Client: Which surface of the target does this binder cover? The target is an Ig-like domain-containing protein from Halobacteriovoraceae, annotated as cytochrome c-type biogenesis protein H, and the binder is a nanobody.
Target sequence: MNIIKLSILSVIMYAAFSVQAESLSGIVNIKGKVPKGTLYIFAKKFGSAMPMPLAVQRIESPKYPVKFMLDESKKMIPSIPFKGPFVIVARISPSGSAMDKTGVEVKTSKPISLGAKDIQLTLIGNQ
Starting nanobody sequence: QVQLVESGGGLVQPGRSLRLSCAASGYTLSDSLNAWYRQAPGKQRELVASINIAGYTNYADSVKGRFTISRDNGKNTVYLQMNSLKPEDTAVYYCNVGNGKYWGQGTQVTVSS

A model of the two together, with the target as the first chain:
């Protein structure tokens, strides 16, 4: 009588622990008539007078609701730390330029910590 | 699936110019921070130049006025124009995308009389 030895094959689940820089994520909605233009979503240091954002995402043809994610890959300057607290701003640029502030804008009211998810921003459209 | 293909390195005399290219596939360069780094033997890798999503550029002090980073979104390629090359610019130059996320294989630049 042959004894079949069953070798237990250990399934090693390689959990790829990717040390990713933490991110900021959420959605941008609108209320009212949709303005035309490029959507910029950016993170600024809360309470800072500096004009340049820490990170930016650019969406040329936004379809609302727009999901966004800001992380170190979207930093403006590599050497400046991507650390909170943040204010998150969504702005429509009619010309497509990041410097065009003539469209509609919304920002978070309280400080946002790195790693925040489900950030909700609503642009109030005209007309 | 992301590939970065660097080219344009070589051996040149001091005072000459080189143009490095980094062609990307599987990733849109204009969606992230792009940069050139360099590493000389026995030294730490250092930032040379960067260009962000909005097109703003930054340079190491040692290369300001001599090097220019640019991006052609239509060709999905980032460039480093290196003018007035000096022996201290001798290094392996690396293309970087996404603030450390993707790296090219590097291209050697040697400036020697």
């Amino acid at each position: 009588m042959n004894i079949i030895k069953l070798s237990i094959l250990s399934v090693i689940m390689y959990a790829a622990f990717s040390v990713q820089a933490e991110s900021l994520s959420g959605i941008v909605n609108i209320k009212g008539k949709v303005p035309k233009g490029t959507l910029y979503i950016f993170a600024k240091k809360f309470g800072s007078a500096m004009p340049m954002p820490l990170a930016v995402q650019r969406i040329e043809s936004p379809k609302y609701p727009v999901k966004f994610m800001l992380d170190e890959s979207k930093k403006m300057i590599p050497s400046i730390p991507f650390k909170g607290p943040f204010v998150i701003v969504a702005r429509i640029s009619p010309s497509g330029s990041a410097m065009d502030k003539t469209g509609v804008e919304v920002k978070t009211s309280k400080p946002i910590s790195l790693g925040a998810k489900d950030i909700q921003l609503t642009l109030i459209g005209n007309q | 699936q992301v590939q970065l293909v660097e080219s344009g390195g070589g051996l040149v005399q001091p005072g000459r110019s080189l143009r490095l290219s980094c062609a990307a596939s599987g990733y849109t360069l204009s969606d992230s921070l792009n940069a050139w780094y360099r590493q000389a033997p026995g030294k730490q890798r250092e930032l040379v130049a960067s260009i962000n999503i909005a097109g703003y550029t930054n340079y190491a002090d040692s290369v300001k006025g001599r090097f220019t980073i640019s991006r052609d979104n239509g060709k999905n390629t980032v460039y480093l124009q290196m003018n007035s090359l000096k022996p201290e610019d001798t290094a392996v130059y690396y293309c970087n995308v996404g603030n450390g996320k993707y790296w090219g294989q590097g291209t050697q630049v040697t400036v020697s009389s």

Consultant: Mostly a loop running from Glu72 to Pro78 of the target, through Ser73, three lysines or methionine neighbours (Lys74, Lys75, Met76) and Ile77. Beside it lie Met52 and Ala98 in other loops, and Tyr40, Val56 and Arg58 on strands. So the patch is largely nonpolar, with charge around its edges. All of this comes from modelled structures, and the effects on binding are computed estimates that no experiment has tested. Residues are numbered sequentially along each chain, not by an antibody scheme.

In the starting design, CDR1 brings Ser32 and Leu33 to target Ser73, and Leu33 also reaches Pro78. Framework Leu47 and CDR2 Ser50 rest on Pro78 too. Further along CDR2, Asn52 and Tyr56 meet Met76, while Ile53 lies against Val56 and Lys74. In CDR3, Asn99 hydrogen-bonds to Glu72. This design is the first current lead.

Client: Start with CDR3. How does Gly98Arg alter the way the binder recognises the target?

Consultant: Recognition is predicted to worsen greatly, so the starting design stays the current lead. Gly98 sits at the edge of the interface, only just within reach of target Ser73. With arginine there, the model no longer places the binder with confidence. The likely problem is size: a long, charged side chain appears where there was none.

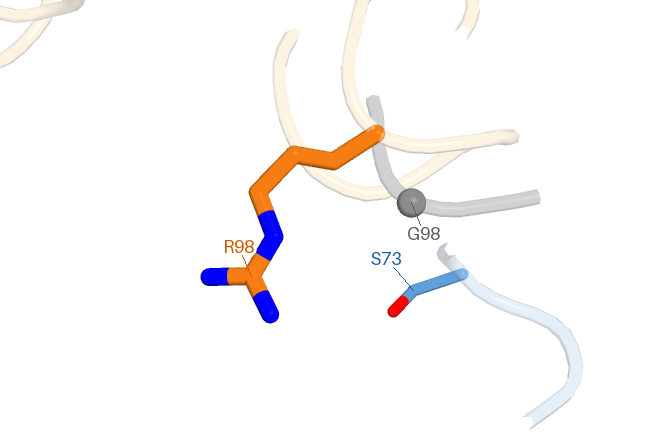
Gly98Arg in close-up, with the old side chain in gray, the new one in orange and target residue Ser73 in blue. Dashes in these pictures mark polar contacts in a single prediction; a bond that most other predictions lack is treated as absent in the text.

Client: Next door, does the Asn99Val variant still hold onto the target as well as before?

Consultant: No, it is predicted to hold on less well, a plain loss rather than a drastic one. The current lead is unchanged. Asn99 hydrogen-bonds to target Glu72, and in the valine design that contact is not reliably modelled. Valine's side chain cannot hydrogen-bond, which probably accounts for the loss.

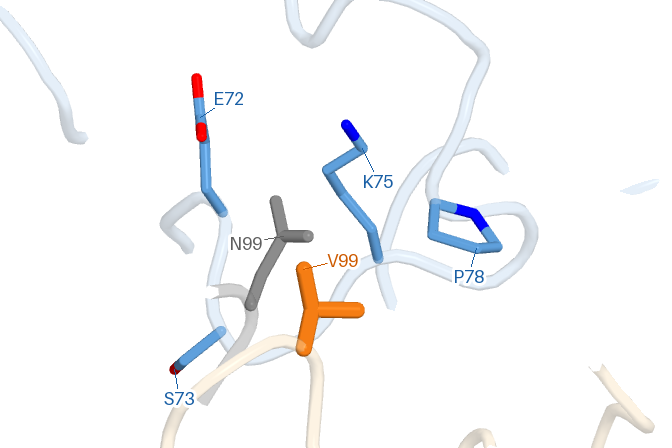
Asn99Val, shown with target residues Glu72, Ser73, Lys75 and Pro78.

Client: Moving to CDR2, any binding penalty from Asn52Asp?

Consultant: Yes, a large one is predicted, and the lead keeps its asparagine. The side chain of Asn52 hydrogen-bonds to the backbone of target Met76 and also rests against that residue. Aspartate is about the same size but negatively charged, and the model finds no dependable placement for it. The added charge is the likely culprit, since little else changes.

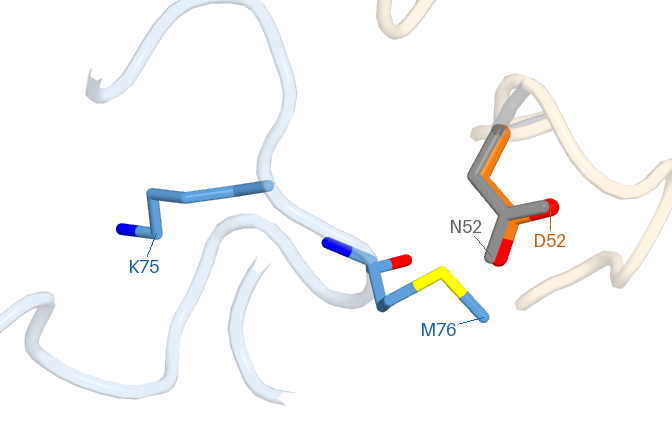
Asn52Asp laid onto the earlier design's pose, near target residues Lys75 and Met76.

Client: In CDR1, is it true that Asp31Lys would leave binding to the target unaffected?

Consultant: No, binding is predicted to rise, and this design becomes the current lead. Residue 31 is at the rim, at most grazing target Lys74, both before and after the swap. The contacts don't explain the gain. If anything, a lysine beside another lysine looks unfavourable on charge alone.

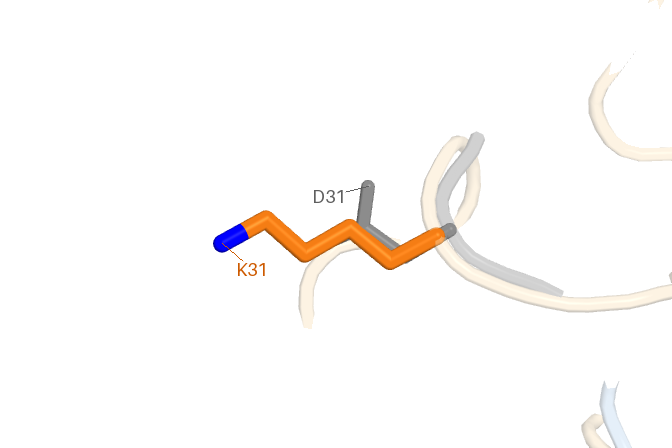
Asp31Lys, where no target residue is close enough to be drawn.

Client: With Lys31 in place, should I expect Tyr56His to leave binding to the target intact, or change it?

Consultant: Change it, much for the worse, according to the prediction. Lys31 stays in the lead and so does Tyr56. That tyrosine lies across target Met52 and Met76, using a broad aromatic ring against two nonpolar side chains. Histidine's ring is smaller and more polar, so it probably covers them poorly. The modelled pose is no longer trustworthy.

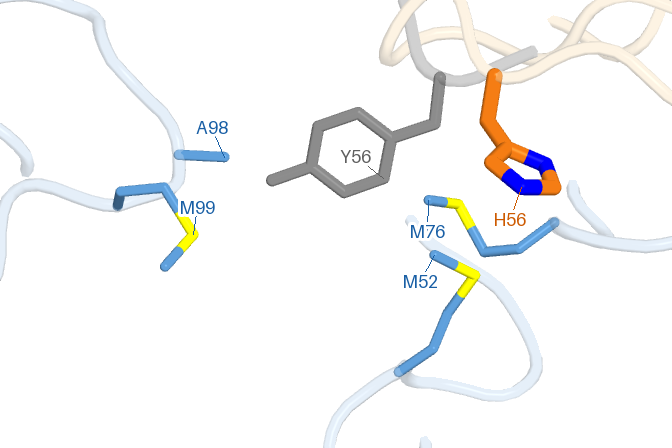
Tyr56His, with target residues Met52, Met76, Ala98 and Met99.

Client: Try Gly98Arg again, now on the Lys31 design. Does it make this binder a weaker binder of the target?

Consultant: Yes, much weaker by prediction, so the lead keeps Gly98. The new background doesn't rescue the swap. Glycine again only skims target Ser73, and arginine again leaves the binder without a settled position. Bulk at this spot remains the simplest inference.

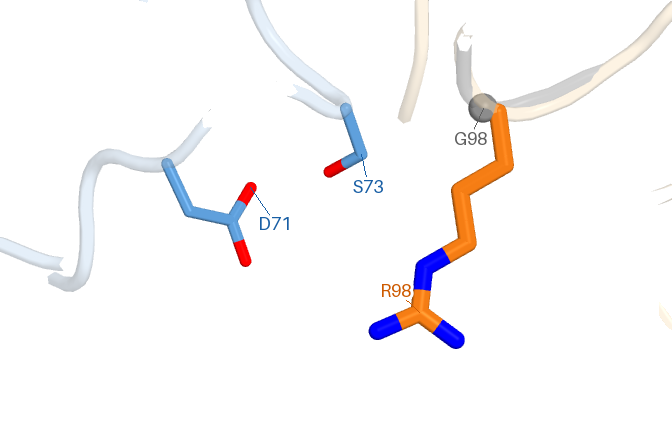
Gly98Arg on the Lys31 design, with target residues Asp71 and Ser73.

Client: Back to position 31. How does Lys31Gln alter the way the binder recognises the target?

Consultant: Recognition is predicted to improve by a large margin, and the Gln31 design takes over as the current lead. Yet glutamine, like lysine, hardly meets target Lys74. Two contacts elsewhere even drop out of the model: Ser32 with Ser73, and Tyr56 with Met52. Taking a positive charge away from Lys74 might help, but that idea sits badly with the earlier gain from aspartate to lysine. The cause is best left open.

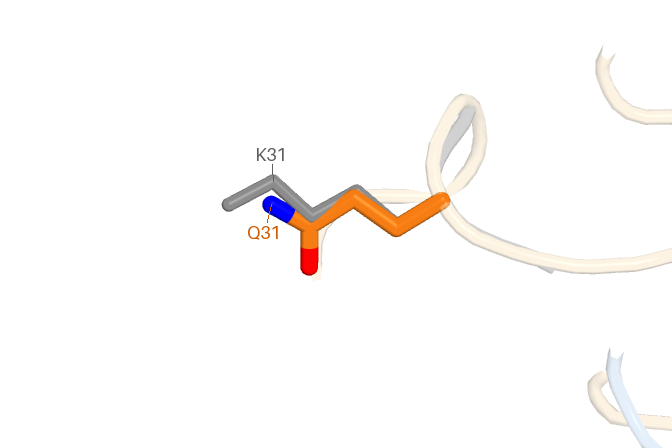
Lys31Gln, where no target residue is close enough to be drawn.

Client: Late in CDR2, does the Asn58Lys variant still hold onto the target as well as before?

Consultant: No, it is predicted to hold on far less well, and the lead keeps Asn58. Both asparagine and lysine make only slight contact with target Ile77. The visible change is next door, where Tyr56 loses its contacts with Met76 and Met99. A charged side chain beside nonpolar Ile77 is a plausible source of the trouble.

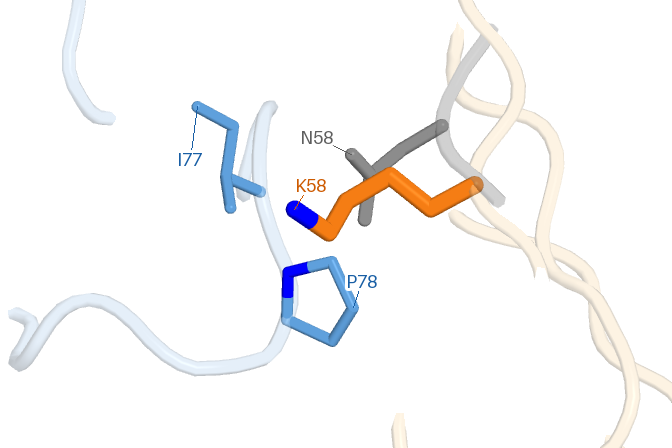
Asn58Lys, near target residues Ile77 and Pro78.

Client: In CDR1, any binding penalty from Leu33Trp?

Consultant: Yes, a severe one is predicted, so Leu33 remains in the lead. This residue does two jobs: its backbone hydrogen-bonds with the backbone of target Ser73, and its side chain rests on Lys75 and Pro78. The tryptophan version has no reliable pose. Its much larger side chain probably doesn't fit the space that leucine fills.

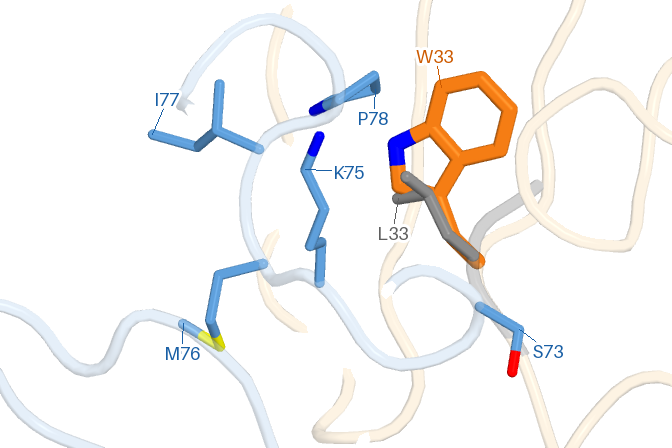
Leu33Trp, with target residues Ser73, Lys75, Met76, Ile77 and Pro78.

Client: At position 99 again, is it true that Asn99Leu would leave binding to the target unaffected?

Consultant: No, binding is predicted to drop sharply, and the lead is unchanged. The asparagine's hydrogen bond to target Glu72 is at stake once more. Leucine, like valine, has a side chain that cannot form one, and the model again fails to seat the binder convincingly.

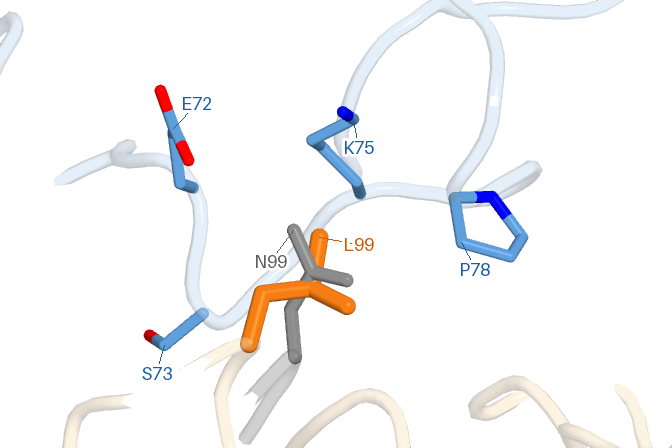
Asn99Leu, with target residues Glu72, Ser73, Lys75 and Pro78.

Client: At the start of CDR2, should I expect Ser50Arg to leave binding to the target intact, or change it?

Consultant: Change it, strongly for the worse, by prediction. Ser50 stays in the lead. It is a small, uncharged residue resting on target Pro78. Arginine puts a full charge against that nonpolar ring, which probably costs more than it returns. No dependable contacts come out of the model.

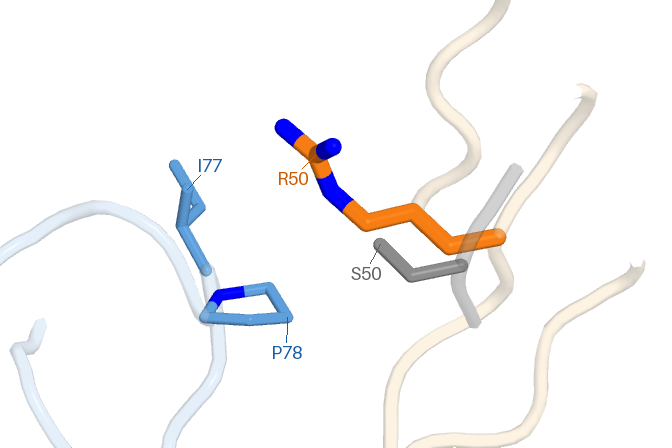
Ser50Arg, beside target residues Ile77 and Pro78.

Client: Does Ala54Trp make this binder a weaker binder of the target?

Consultant: Yes, far weaker by prediction, so the lead keeps Ala54. Alanine lies close to target Val56 and Ala98 without pressing firmly on either. The surroundings are nonpolar, so tryptophan isn't chemically out of place, but it is very large. Crowding is the likely reason that the modelled pose becomes unreliable.

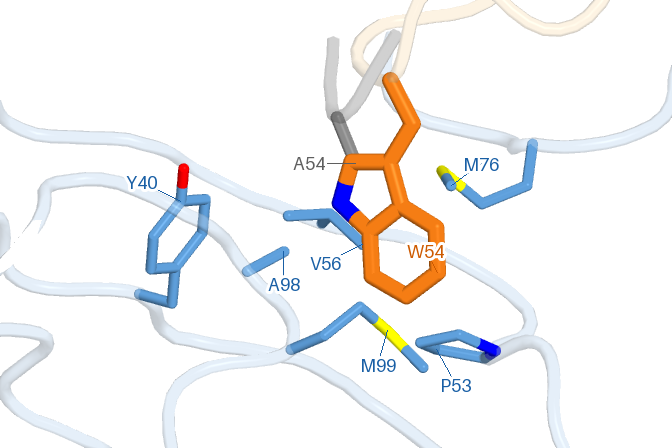
Ala54Trp, with target residues Tyr40, Pro53, Val56, Met76, Ala98 and Met99.

Client: Return to position 58. How does Asn58Gly alter the way the binder recognises the target?

Consultant: Recognition is predicted to worsen greatly, and Asn58 stays. Glycine gives up even the light touch on target Ile77. Tyr56 does pick up a contact with Met52, but that doesn't make up for it. Losing the side chain may matter here, although such a slight contact hardly explains so large a drop.

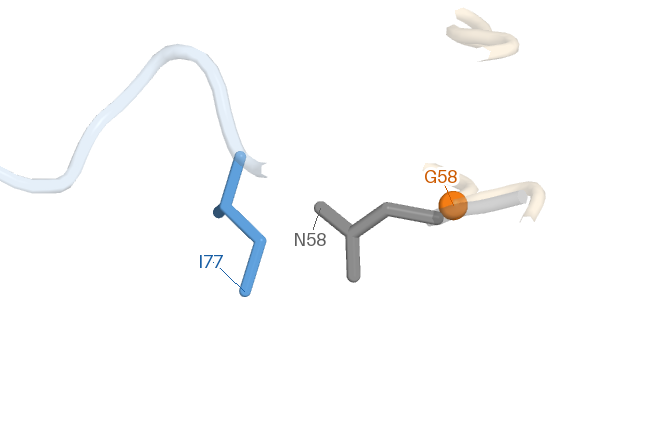
Asn58Gly, with target residue Ile77.

Client: At the same position, does the Asn58Ile variant still hold onto the target as well as before?

Consultant: Yes, about as well by prediction, with no real gain, so the current lead still carries Asn58. Isoleucine settles against target Ile77, a natural match between nonpolar side chains. Ala54 also gains a contact with Met76, and Tyr56 one with Met52. More contacts, then, without a better prediction, and the model doesn't show why.

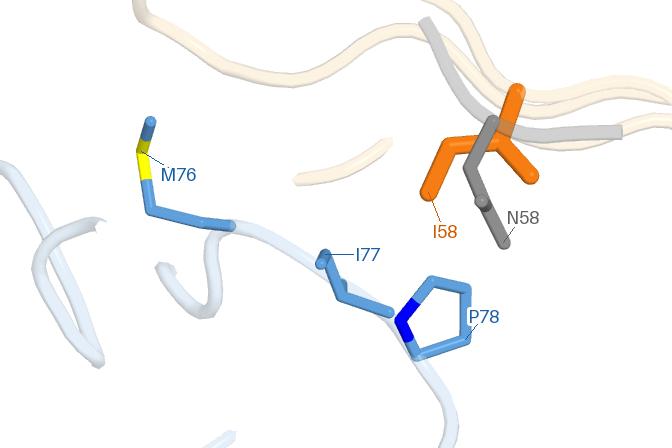
Asn58Ile, with target residues Met76, Ile77 and Pro78.

Client: In the middle of CDR2, any binding penalty from Ile53Pro?

Consultant: None; the prediction is a bonus, and this design becomes the current lead. Ile53 touches target Val56, Arg58 and Lys74, whereas proline keeps only Val56. Nearby, Leu33 gains Ile77, Ala54 gains Val56 and Tyr56 gains Met52, while Tyr56 gives up Met99 and the Asn99 bond to Glu72 is disturbed. Proline is more rigid, which may help the loop hold a favourable shape.

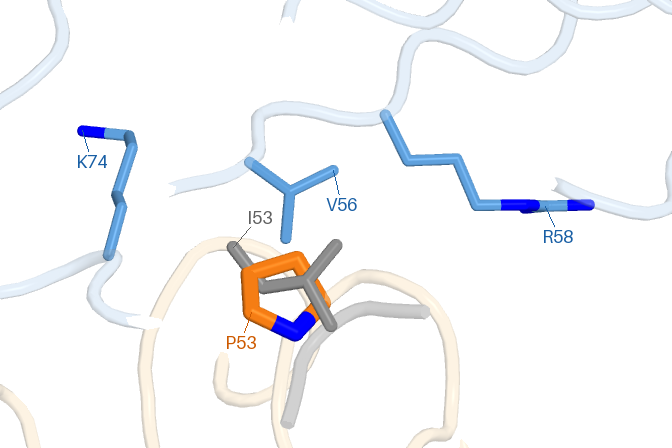
Ile53Pro, with target residues Val56, Arg58 and Lys74.

Client: On that Pro53 design, is it true that Ser50Asp would leave binding to the target unaffected?

Consultant: No, binding is predicted to drop heavily, and Ser50 stays in the lead. Aspartate is far smaller than arginine, yet it fares badly as well. What the two share is charge, set against target Pro78 where serine has none. Again the model offers no trustworthy pose.

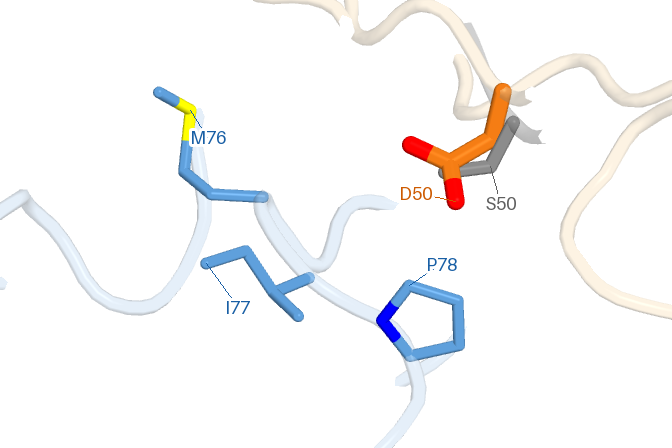
Ser50Asp, with target residues Met76, Ile77 and Pro78.

Client: Should I expect Pro53Leu to leave binding to the target intact, or change it?

Consultant: Change it, much for the worse, by prediction, so the lead keeps Pro53. Proline rests on target Val56, and leucine is nonpolar too, but its placement is not dependable. Since isoleucine was tolerated here earlier, greasiness alone can't be the test. Leucine's more flexible side chain may suit the spot less well, though the contacts don't settle it.

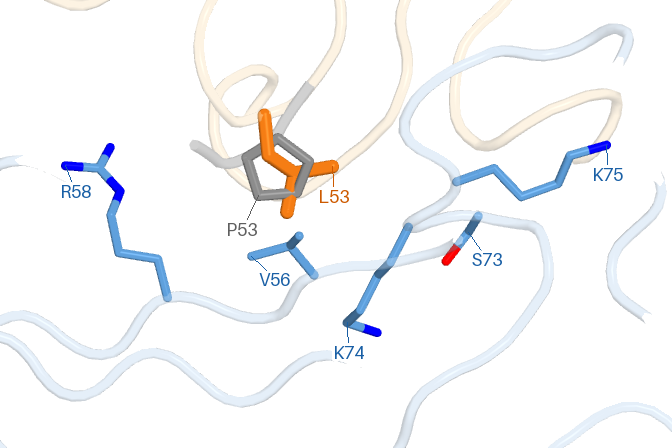
Pro53Leu, with target residues Val56, Arg58, Ser73, Lys74 and Lys75.

Client: So which design is best overall, and how does it differ from the start?

Consultant: The lead with Asp31Gln/Ile53Pro, which is predicted to bind far better than the starting design.
Best design sequence: QVQLVESGGGLVQPGRSLRLSCAASGYTLSQSLNAWYRQAPGKQRELVASINPAGYTNYADSVKGRFTISRDNGKNTVYLQMNSLKPEDTAVYYCNVGNGKYWGQGTQVTVSS

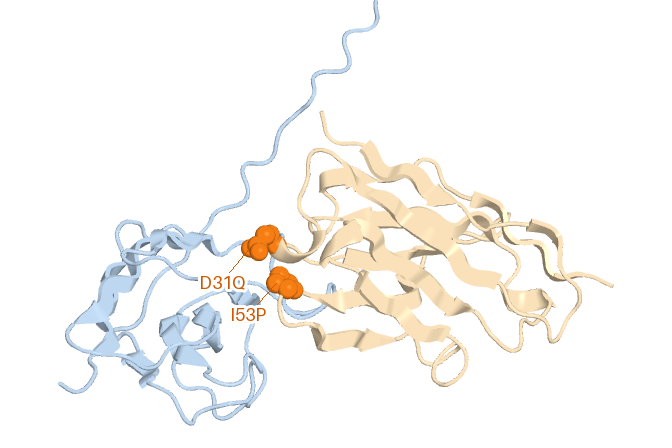
The whole final complex, with the target in pale blue, the binder in pale orange and the side chains that differ from the start as orange spheres.

Client: What does this target want from a binder?

Consultant: The predictions favor a snug, mostly uncharged surface laid along the loop from Glu72 to Pro78. In CDR1, keep Leu33: its backbone bonds to Ser73 while its side chain covers Lys75, Ile77 and Pro78, and tryptophan looks too big. Framework Leu47 adds nonpolar contact at Pro78, though no swap tests it.

In CDR2, position 50 calls for something small and uncharged against Pro78, as both arginine and aspartate fare badly. Asn52 should stay for its side-chain bond to the Met76 backbone. Position 53 favors proline against Val56, with isoleucine workable and leucine poor. Position 54 should stay small. Tyr56 supplies the broad aromatic surface for Met52, Met76 and Ile77. Position 58 accepts asparagine or isoleucine near Ile77, but not lysine or glycine.

In CDR3, keep glycine at 98, and keep Asn99, which in the final model hydrogen-bonds to the backbone of Glu72; neither valine nor leucine replaces it. At the rim, position 31 favors glutamine over lysine and lysine over aspartate, for reasons the contacts don't reveal. Above all, avoid charge against Pro78 and Ile77, and avoid large side chains where the fit is already close.